The target is bacterial thioredoxin: MATLTEITSKTFEELVLKQKGPVLVDFWATWCGPCKQLLPRLEEIAGELAGRAQVVKVNIEDCPDIAQKYSVRGVPAMLIFKDGAIKDSLVGAHSKETILNALKTQL

The starting antibody Fv, numbered sequentially along each chain: VH: QVQLVQSGAEVKKPGASVKVSCETSGYTFTTYDISWVRQAPGHGLEWMGWINTYNGETNYAQKLQGRVTMTTDTSTSTAYMELRSLRSDDTAVYYCARSGPFGGAPAYWGQGTLVTVSS VL: DIQMTQSPSSVSASVGDRVTITCRASQGIDYFLAWFQHKPGKAPKLLIYAADNLQSGVPSRFSGSGSGTDFTLTISSLQPEDFATYYCQQYFDKTETFGQGTRLEIK

In silico complex, binder last:
Amino acid sequence: MATLTEITSKTFEELVLKQKGPVLVDFWATWCGPCKQLLPRLEEIAGELAGRAQVVKVNIEDCPDIAQKYSVRGVPAMLIFKDGAIKDSLVGAHSKETILNALKTQL
Amino acid sequence: QVQLVQSGAEVKKPGASVKVSCETSGYTFTTYDISWVRQAPGHGLEWMGWINTYNGETNYAQKLQGRVTMTTDTSTSTAYMELRSLRSDDTAVYYCARSGPFGGAPAYWGQGTLVTVSS
Amino acid sequence: DIQMTQSPSSVSASVGDRVTITCRASQGIDYFLAWFQHKPGKAPKLLIYAADNLQSGVPSRFSGSGSGTDFTLTISSLQPEDFATYYCQQYFDKTETFGQGTRLEIK
Repeated sequence: MATLTEITSKTFEELVLKQKGPVLVDFWATWCGPCKQLLPRLEEIAGELAGRAQVVKVNIEDCPDIAQKYSVRGVPAMLIFKDGAIKDSLVGAHSKETILNALKTQL
Repeated sequence: QVQLVQSGAEVKKPGASVKVSCETSGYTFTTYDISWVRQAPGHGLEWMGWINTYNGETNYAQKLQGRVTMTTDTSTSTAYMELRSLRSDDTAVYYCARSGPFGGAPAYWGQGTLVTVSS
Repeated sequence: DIQMTQSPSSVSASVGDRVTITCRASQGIDYFLAWFQHKPGKAPKLLIYAADNLQSGVPSRFSGSGSGTDFTLTISSLQPEDFATYYCQQYFDKTETFGQGTRLEIK
């Protein structure tokens, strides 16, 4: 299983916006039980799509600026970026299959 | 400490407009939404809308669409709510509140502004 | 808009009682639900966010539960200062609609 890169306000542009392939950004918080349950599913997806898509995470407690910029109003939430633009969003808990299919659409 | 301080009470005639200000301090203004909530006498809390202070995106309650405008001035860390074509049933206490990306629920509220609409 | 229905509309109880207030959403809202206490002449006070997370500074006699469509606020041992009106609020779909409120009176 791949370990997800934690994104900060300083690394967001380089590691998300400037990436050529699709990037799924998982927004999470330490108080969010469903976010922690989602993490293993995201790690499996990251491993399965290694080299074609990336999966990263953003803690909204540390990065309220990123969450505000992209109108993330609660967690769990995921945004799929491609070529610096948002292509899809998933709000709430979702199955691995749903998340994987959404990301595959952007391959 | 986070503070939201609203403009004072207003008395208006039907058909007029009102603009309530909400000056914030103690945090970075552009990192949290501002929501507006009102309570008419004898009624419950009614969500009016919110504004994203970073990009200016707004979302208004359906019943107020077309009559309400929410704006910000980032240089003064102030949010505004304007309600037009006032009716007597717009008499209420109007609150601003800081709602955020996580939890969505506002923990910080202004003191309220009474707007009275009477002929 | 998502409709939020609270039950009961009012409740009369004694100090020390356990009080339960329910909130039902017209569609699934995951756990994107908050509870507020509101007293005349004061701004609303956030008690619970994300269905079951206690806001800082709120007494532990308050607790929340539920997900999806059915949610509960519980006060385990009612105190004199808990006389107020209580509101649920959903924030799942870019709106922030409130329930109609439950008025709690001290017997």

All structures and effects on binding described here are computed predictions, not laboratory measurements.

## Candidate 1: heavy 32 and 102

Changing heavy Tyr32 to Arg and heavy Phe102 to Tyr is predicted to impair binding greatly. In the starting design, Tyr32 in CDR-H1 hydrogen bonds through its backbone to target Gln68, while Phe102 in CDR-H3 rests against target Trp31 and Ile60. A hydroxyl may suit that nonpolar patch poorly, but the candidate cannot be placed reliably, and either change could be responsible.

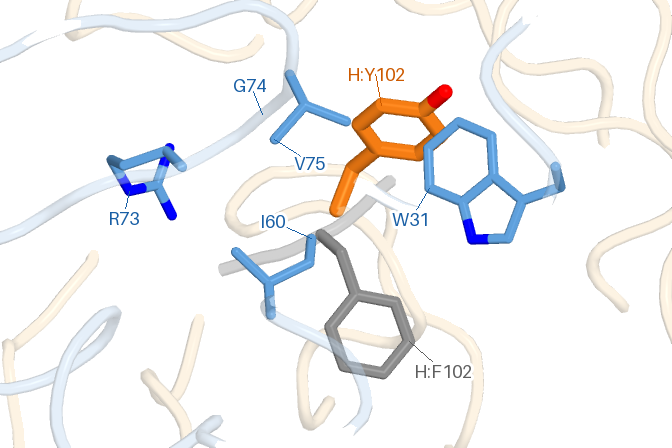
Heavy Phe102 (gray) to Tyr (orange), overlaid on the earlier pose, with target residues including Trp31 and Ile60 in blue. Here and below, any dashes link polar atoms that lie close in one sampled model; the discussion ignores those that don't recur across predictions.

## Candidate 2: light 31

Light Tyr31 to Leu, in CDR-L1, is predicted to impair binding severely. The tyrosine lies against target Pro34, and with leucine no dependable pose emerges. Aromatic rings stack well on proline, so a branched side chain may lack the flat face needed here.

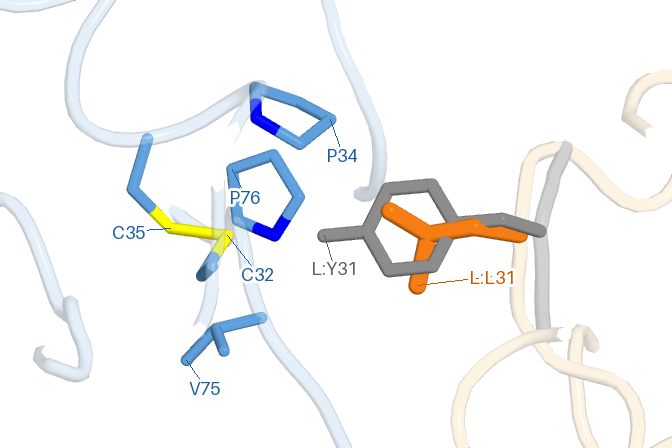
Light Tyr31 to Leu, overlaid on the earlier pose near target Cys32, Pro34 and Val75.

## Candidate 3: heavy 54

With heavy Tyr54 to Leu, in CDR-H2, predicted binding is greatly impaired. The ring originally meets target Lys69, whereas the candidate's placement is uncertain. Tyrosine can engage both the hydrocarbon stem and the positive charge of lysine, which leucine probably cannot match.

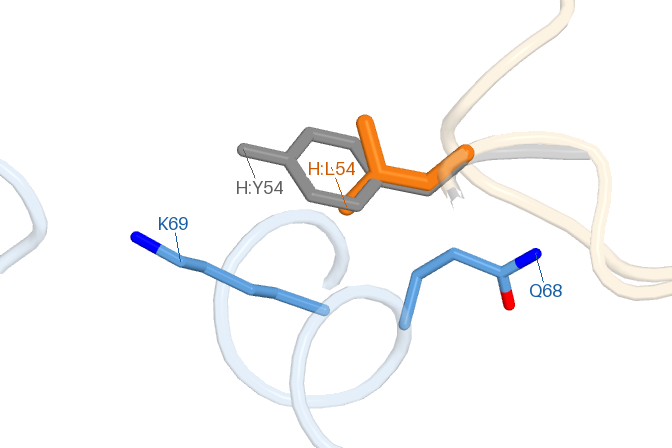
Heavy Tyr54 to Leu, overlaid on the earlier pose near target Gln68 and Lys69.

## Candidate 4: heavy 31 and 102

Together, heavy Thr31 to Asn and heavy Phe102 to Gly are predicted to improve binding, and both enter the running best. Asn31 in CDR-H1 keeps the contact with target Asp65 and adds Pro64. Gly102 gives up the ring's contacts with target Trp31 and Ile60 but forms a hydrogen bond between its backbone and that of target Gly74. Heavy Tyr32 also trades its bond to target Gln68 for contact with Pro64. Glycine's flexibility may let the backbones meet, although neither change is tested alone.

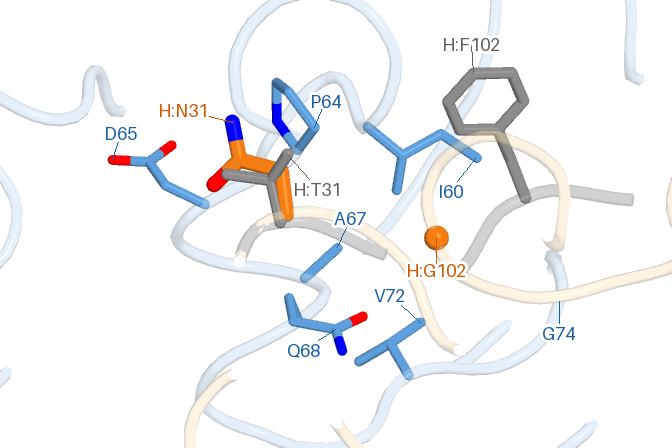
Heavy Phe102 to Gly and Thr31 to Asn, with target Ile60, Pro64, Asp65 and Gly74.

## Candidate 5: heavy 32, light 31 and 94

This candidate combines heavy Tyr32 to Arg, light Tyr31 to Leu and light Lys94 to Asp, and is predicted to impair binding greatly. It removes the rings touching target Pro64 and Pro34, while Lys94 in CDR-L3 has no stable contact to lose. No reliable pose results. The leucine, already costly alone, could be explanation enough.

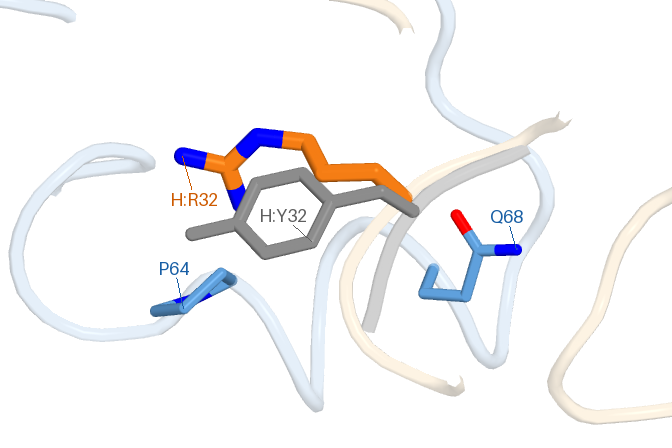
Heavy Tyr32 to Arg, overlaid on the earlier pose near target Pro64 and Gln68.

## Candidate 6: light 53

Light Asn53 to Ile, in CDR-L2, leaves predicted binding about the same. Asparagine only grazes target Trp31, whereas isoleucine sits against it. A nonpolar side chain suits an indole ring, yet the added contact brings no clear benefit and the change is not kept.

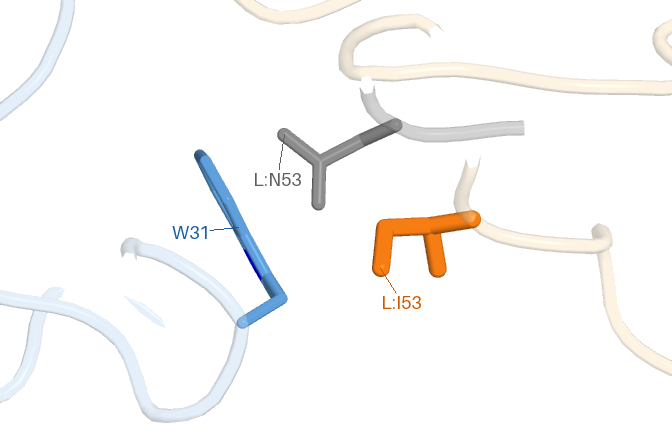
Light Asn53 to Ile beside target Trp31.

## Candidate 7: heavy 52

Heavy Asn52 to Tyr is predicted to impair binding sharply. This small CDR-H2 amide hydrogen bonds to target Ser71 and to both the backbone and side chain of Gln68. The candidate has no trustworthy pose, plausibly because a bulky ring cannot reproduce that compact polar network.

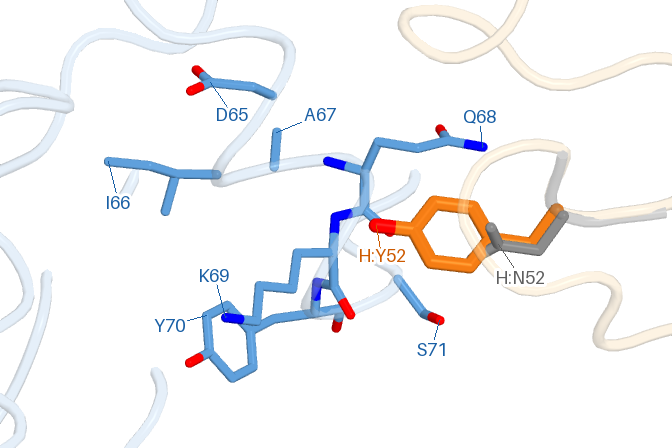
Heavy Asn52 to Tyr, overlaid on the earlier pose beside target Asp65 through Ser71.

## Candidate 8: light 32

Light Phe32 to Gln, in CDR-L1, is predicted to improve binding and joins the running best. Phenylalanine covers target Gly74, Val75 and Val91, while glutamine merely brushes Gly74. Neighbouring light Tyr31, however, gains contact with target Cys32. Removing the ring may let that tyrosine settle more closely, though the contacts explain the gain only in part.

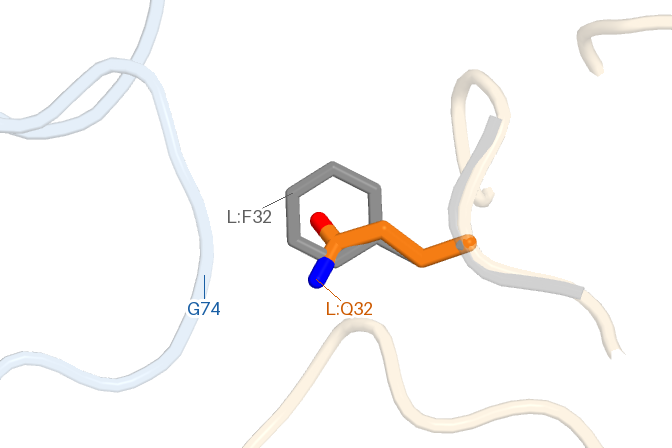
Light Phe32 to Gln near target Gly74, with the old binder overlaid on the new pose.

## Candidate 9: light 50 and 96

Pairing light Ala50 to Val with light Glu96 to Leu is predicted to impair binding greatly. Position 50 in CDR-L2 touches target Trp31 either way, but leucine in CDR-L3 loses the salt bridge to target Arg73 and finds no lasting substitute. Light Tyr31 also loses its hold on target Trp31, Cys32 and the Val75 backbone. The missing charge pair is a likely cause, although valine's extra bulk may contribute.

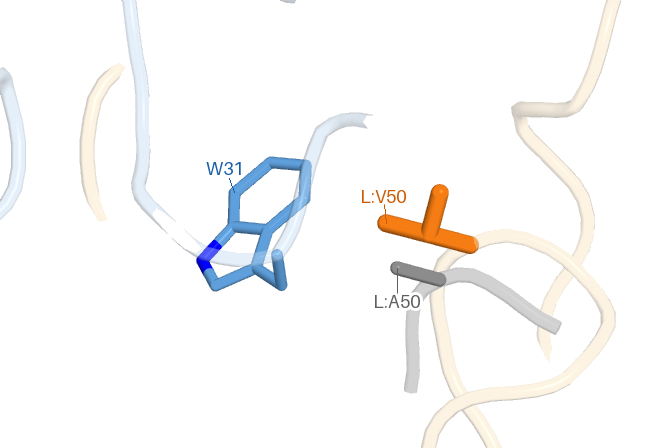
Light Ala50 to Val beside target Trp31.

## Candidate 10: heavy 101 and 105, light 93

Heavy Pro101 to Ala, heavy Ala105 to Arg and light Asp93 to Phe are jointly predicted to improve binding, and all are carried forward. In CDR-H3, Ala101 keeps target Ile60 and exchanges Glu61 for Pro64. The other two positions previously lack steady contacts. Now heavy Arg105 lies against target Trp31 and forms a salt bridge with Glu61. Light Phe93 in CDR-L3 meets target Arg73, Gly74 and Val91, and its backbone hydrogen bonds to Arg73. Both charge pairing and added nonpolar contact plausibly help, but their shares cannot be separated.

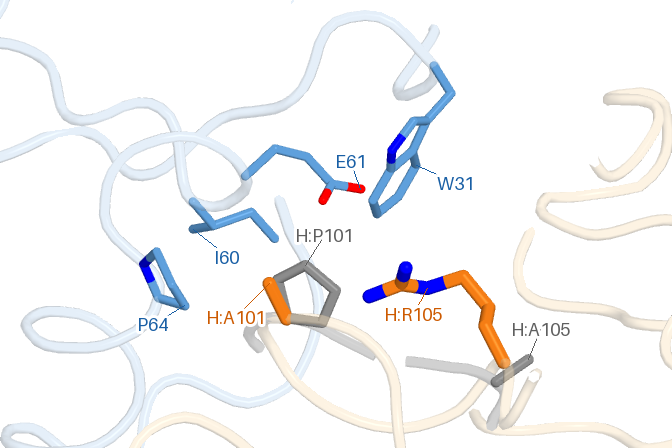
Heavy Pro101 to Ala and Ala105 to Arg, with target Trp31, Ile60, Glu61 and Pro64.

## Candidate 11: heavy 30

Predicted binding is essentially unchanged by heavy Thr30 to Glu. Either residue at this CDR-H1 position only skims target Gln68, so the added charge apparently finds no partner. The running best keeps threonine.

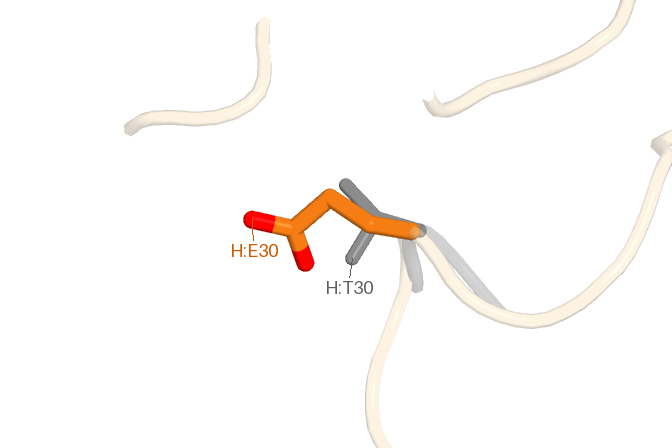
Heavy Thr30 to Glu, with no target residue close enough to show.

## Candidate 12: light 49

Light Tyr49 to Gly, in the framework, is predicted to make little difference to binding. Its contact with target Trp31 disappears, heavy Ala101 loses target Pro64, and light Phe93 loses its packing against target Arg73 and Gly74. The contacts do not explain why this costs so little. Tyrosine stays.

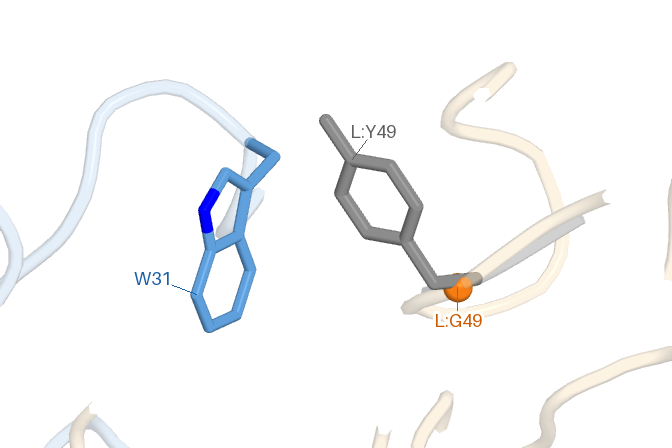
Light Tyr49 to Gly beside target Trp31.

## Candidate 13: heavy 102, light 53 and 93

Combining heavy Gly102 to Arg, light Asn53 to Tyr and light Phe93 to Arg is predicted to impair binding severely. Heavy Arg102 reaches target Ile60, Ala67 and Val72 and hydrogen bonds to Gln68, but the backbone bond to Gly74 is gone. Light Tyr53 meets target Trp31, while light Arg93 retains only its backbone bond to target Arg73 and its contact with Val91. Heavy Ala101 loses target Ile60 and Pro64, and heavy Arg105 loses target Trp31. A displaced CDR-H3, or added positive charge near target Arg73, may outweigh the new contacts.

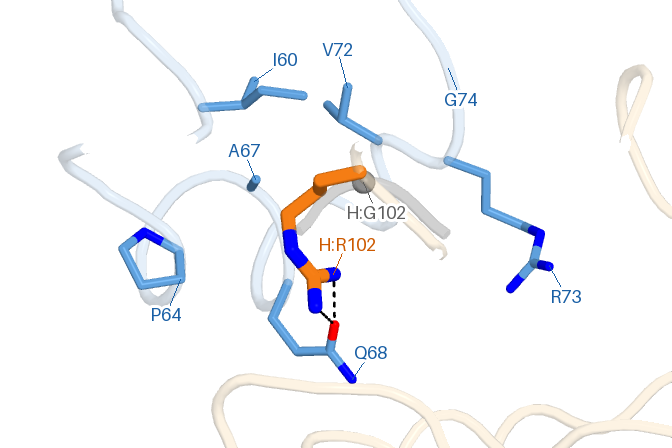
Heavy Gly102 to Arg among target Ile60, Ala67, Gln68, Val72 and Gly74.

## Candidate 14: light 31

For light Tyr31 to Phe, binding is predicted to stay about level. The ring still touches target Trp31, Cys32 and Pro34, but the hydrogen bond to the Val75 backbone is lost. Set beside the leucine result on the starting design, this suggests that the ring matters more than the hydroxyl. The running best retains tyrosine.

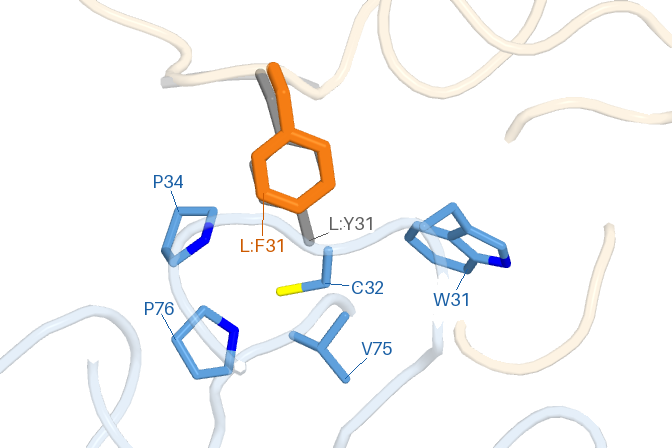
Light Tyr31 to Phe with target Trp31, Cys32, Pro34 and Val75.

## Candidate 15: heavy 102

Heavy Gly102 to Pro is predicted to impair binding. Proline touches target Ala67 and Gln68 but forfeits the backbone bond to Gly74. Heavy Ala101 also loses target Ile60 and Pro64, and heavy Tyr54 loses target Gln68. With a constrained backbone and no amide hydrogen, proline probably cannot support the arrangement that glycine allows.

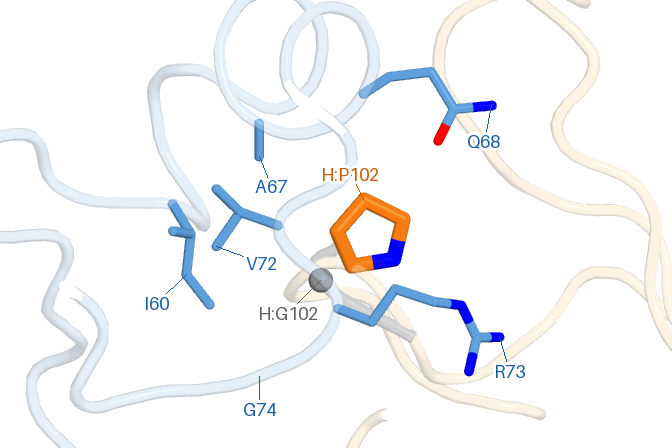
Heavy Gly102 to Pro near target Ala67, Gln68 and Gly74.

## Candidate 16: light 94

Light Lys94 to Leu has no appreciable predicted effect on binding. Neither side chain engages the target consistently, which probably explains why removing the charge matters little. The change is not kept.

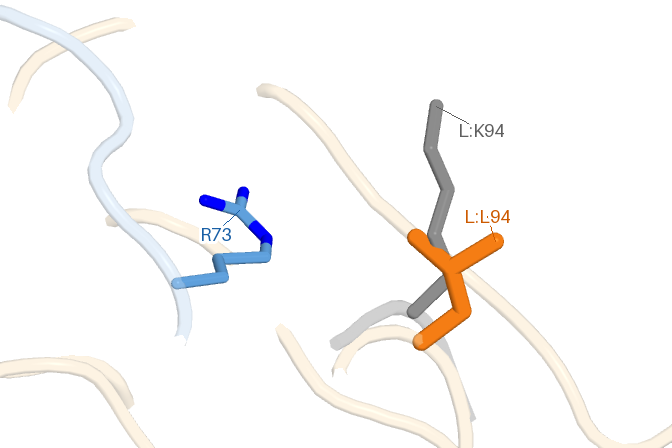
Light Lys94 to Leu with target Arg73.

## The overall best and what the predictions favor

Candidate 10 is the overall best, with greatly improved predicted binding over the start and a confidently modelled interface. It carries heavy Thr31 to Asn, Pro101 to Ala, Phe102 to Gly and Ala105 to Arg, plus light Phe32 to Gln and Asp93 to Phe.

Its sequence: VH: QVQLVQSGAEVKKPGASVKVSCETSGYTFTNYDISWVRQAPGHGLEWMGWINTYNGETNYAQKLQGRVTMTTDTSTSTAYMELRSLRSDDTAVYYCARSGAGGGRPAYWGQGTLVTVSS VL: DIQMTQSPSSVSASVGDRVTITCRASQGIDYQLAWFQHKPGKAPKLLIYAADNLQSGVPSRFSGSGSGTDFTLTISSLQPEDFATYYCQQYFFKTETFGQGTRLEIK

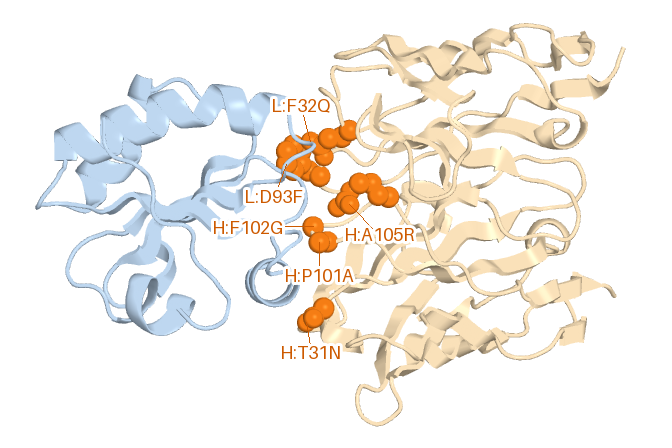
The final complex, with the target pale blue, the binder pale orange and side chains that differ from the start as orange spheres.

The predictions favor aromatic rings at light 31, against target Pro34, and at heavy 54, against target Lys69. Around target Gln68 and Ser71 they favor a polar network, with compact heavy Asn52 supported by heavy Asp33, Thr53, Asn55 and Glu57. Target Arg73 is held by the acids heavy Asp33 and light Glu96 and flanked by heavy Trp50 and light Phe93.

In CDR-H3, the favored combination is a small Ala101 beside target Ile60, a flexible Gly102 at the target Gly74 backbone, and a positive Arg105 facing target Trp31 and Glu61. Glutamine is preferred to phenylalanine at light 32, while heavy 30 and light 49, 53 and 94 tolerate the single changes tried.

The predictions argue against leucine in place of the key rings, a bulky ring at heavy 52 and proline at heavy 102. Less certainly, since the evidence comes from combined changes, they also disfavor removing an acid or adding arginines near target Arg73.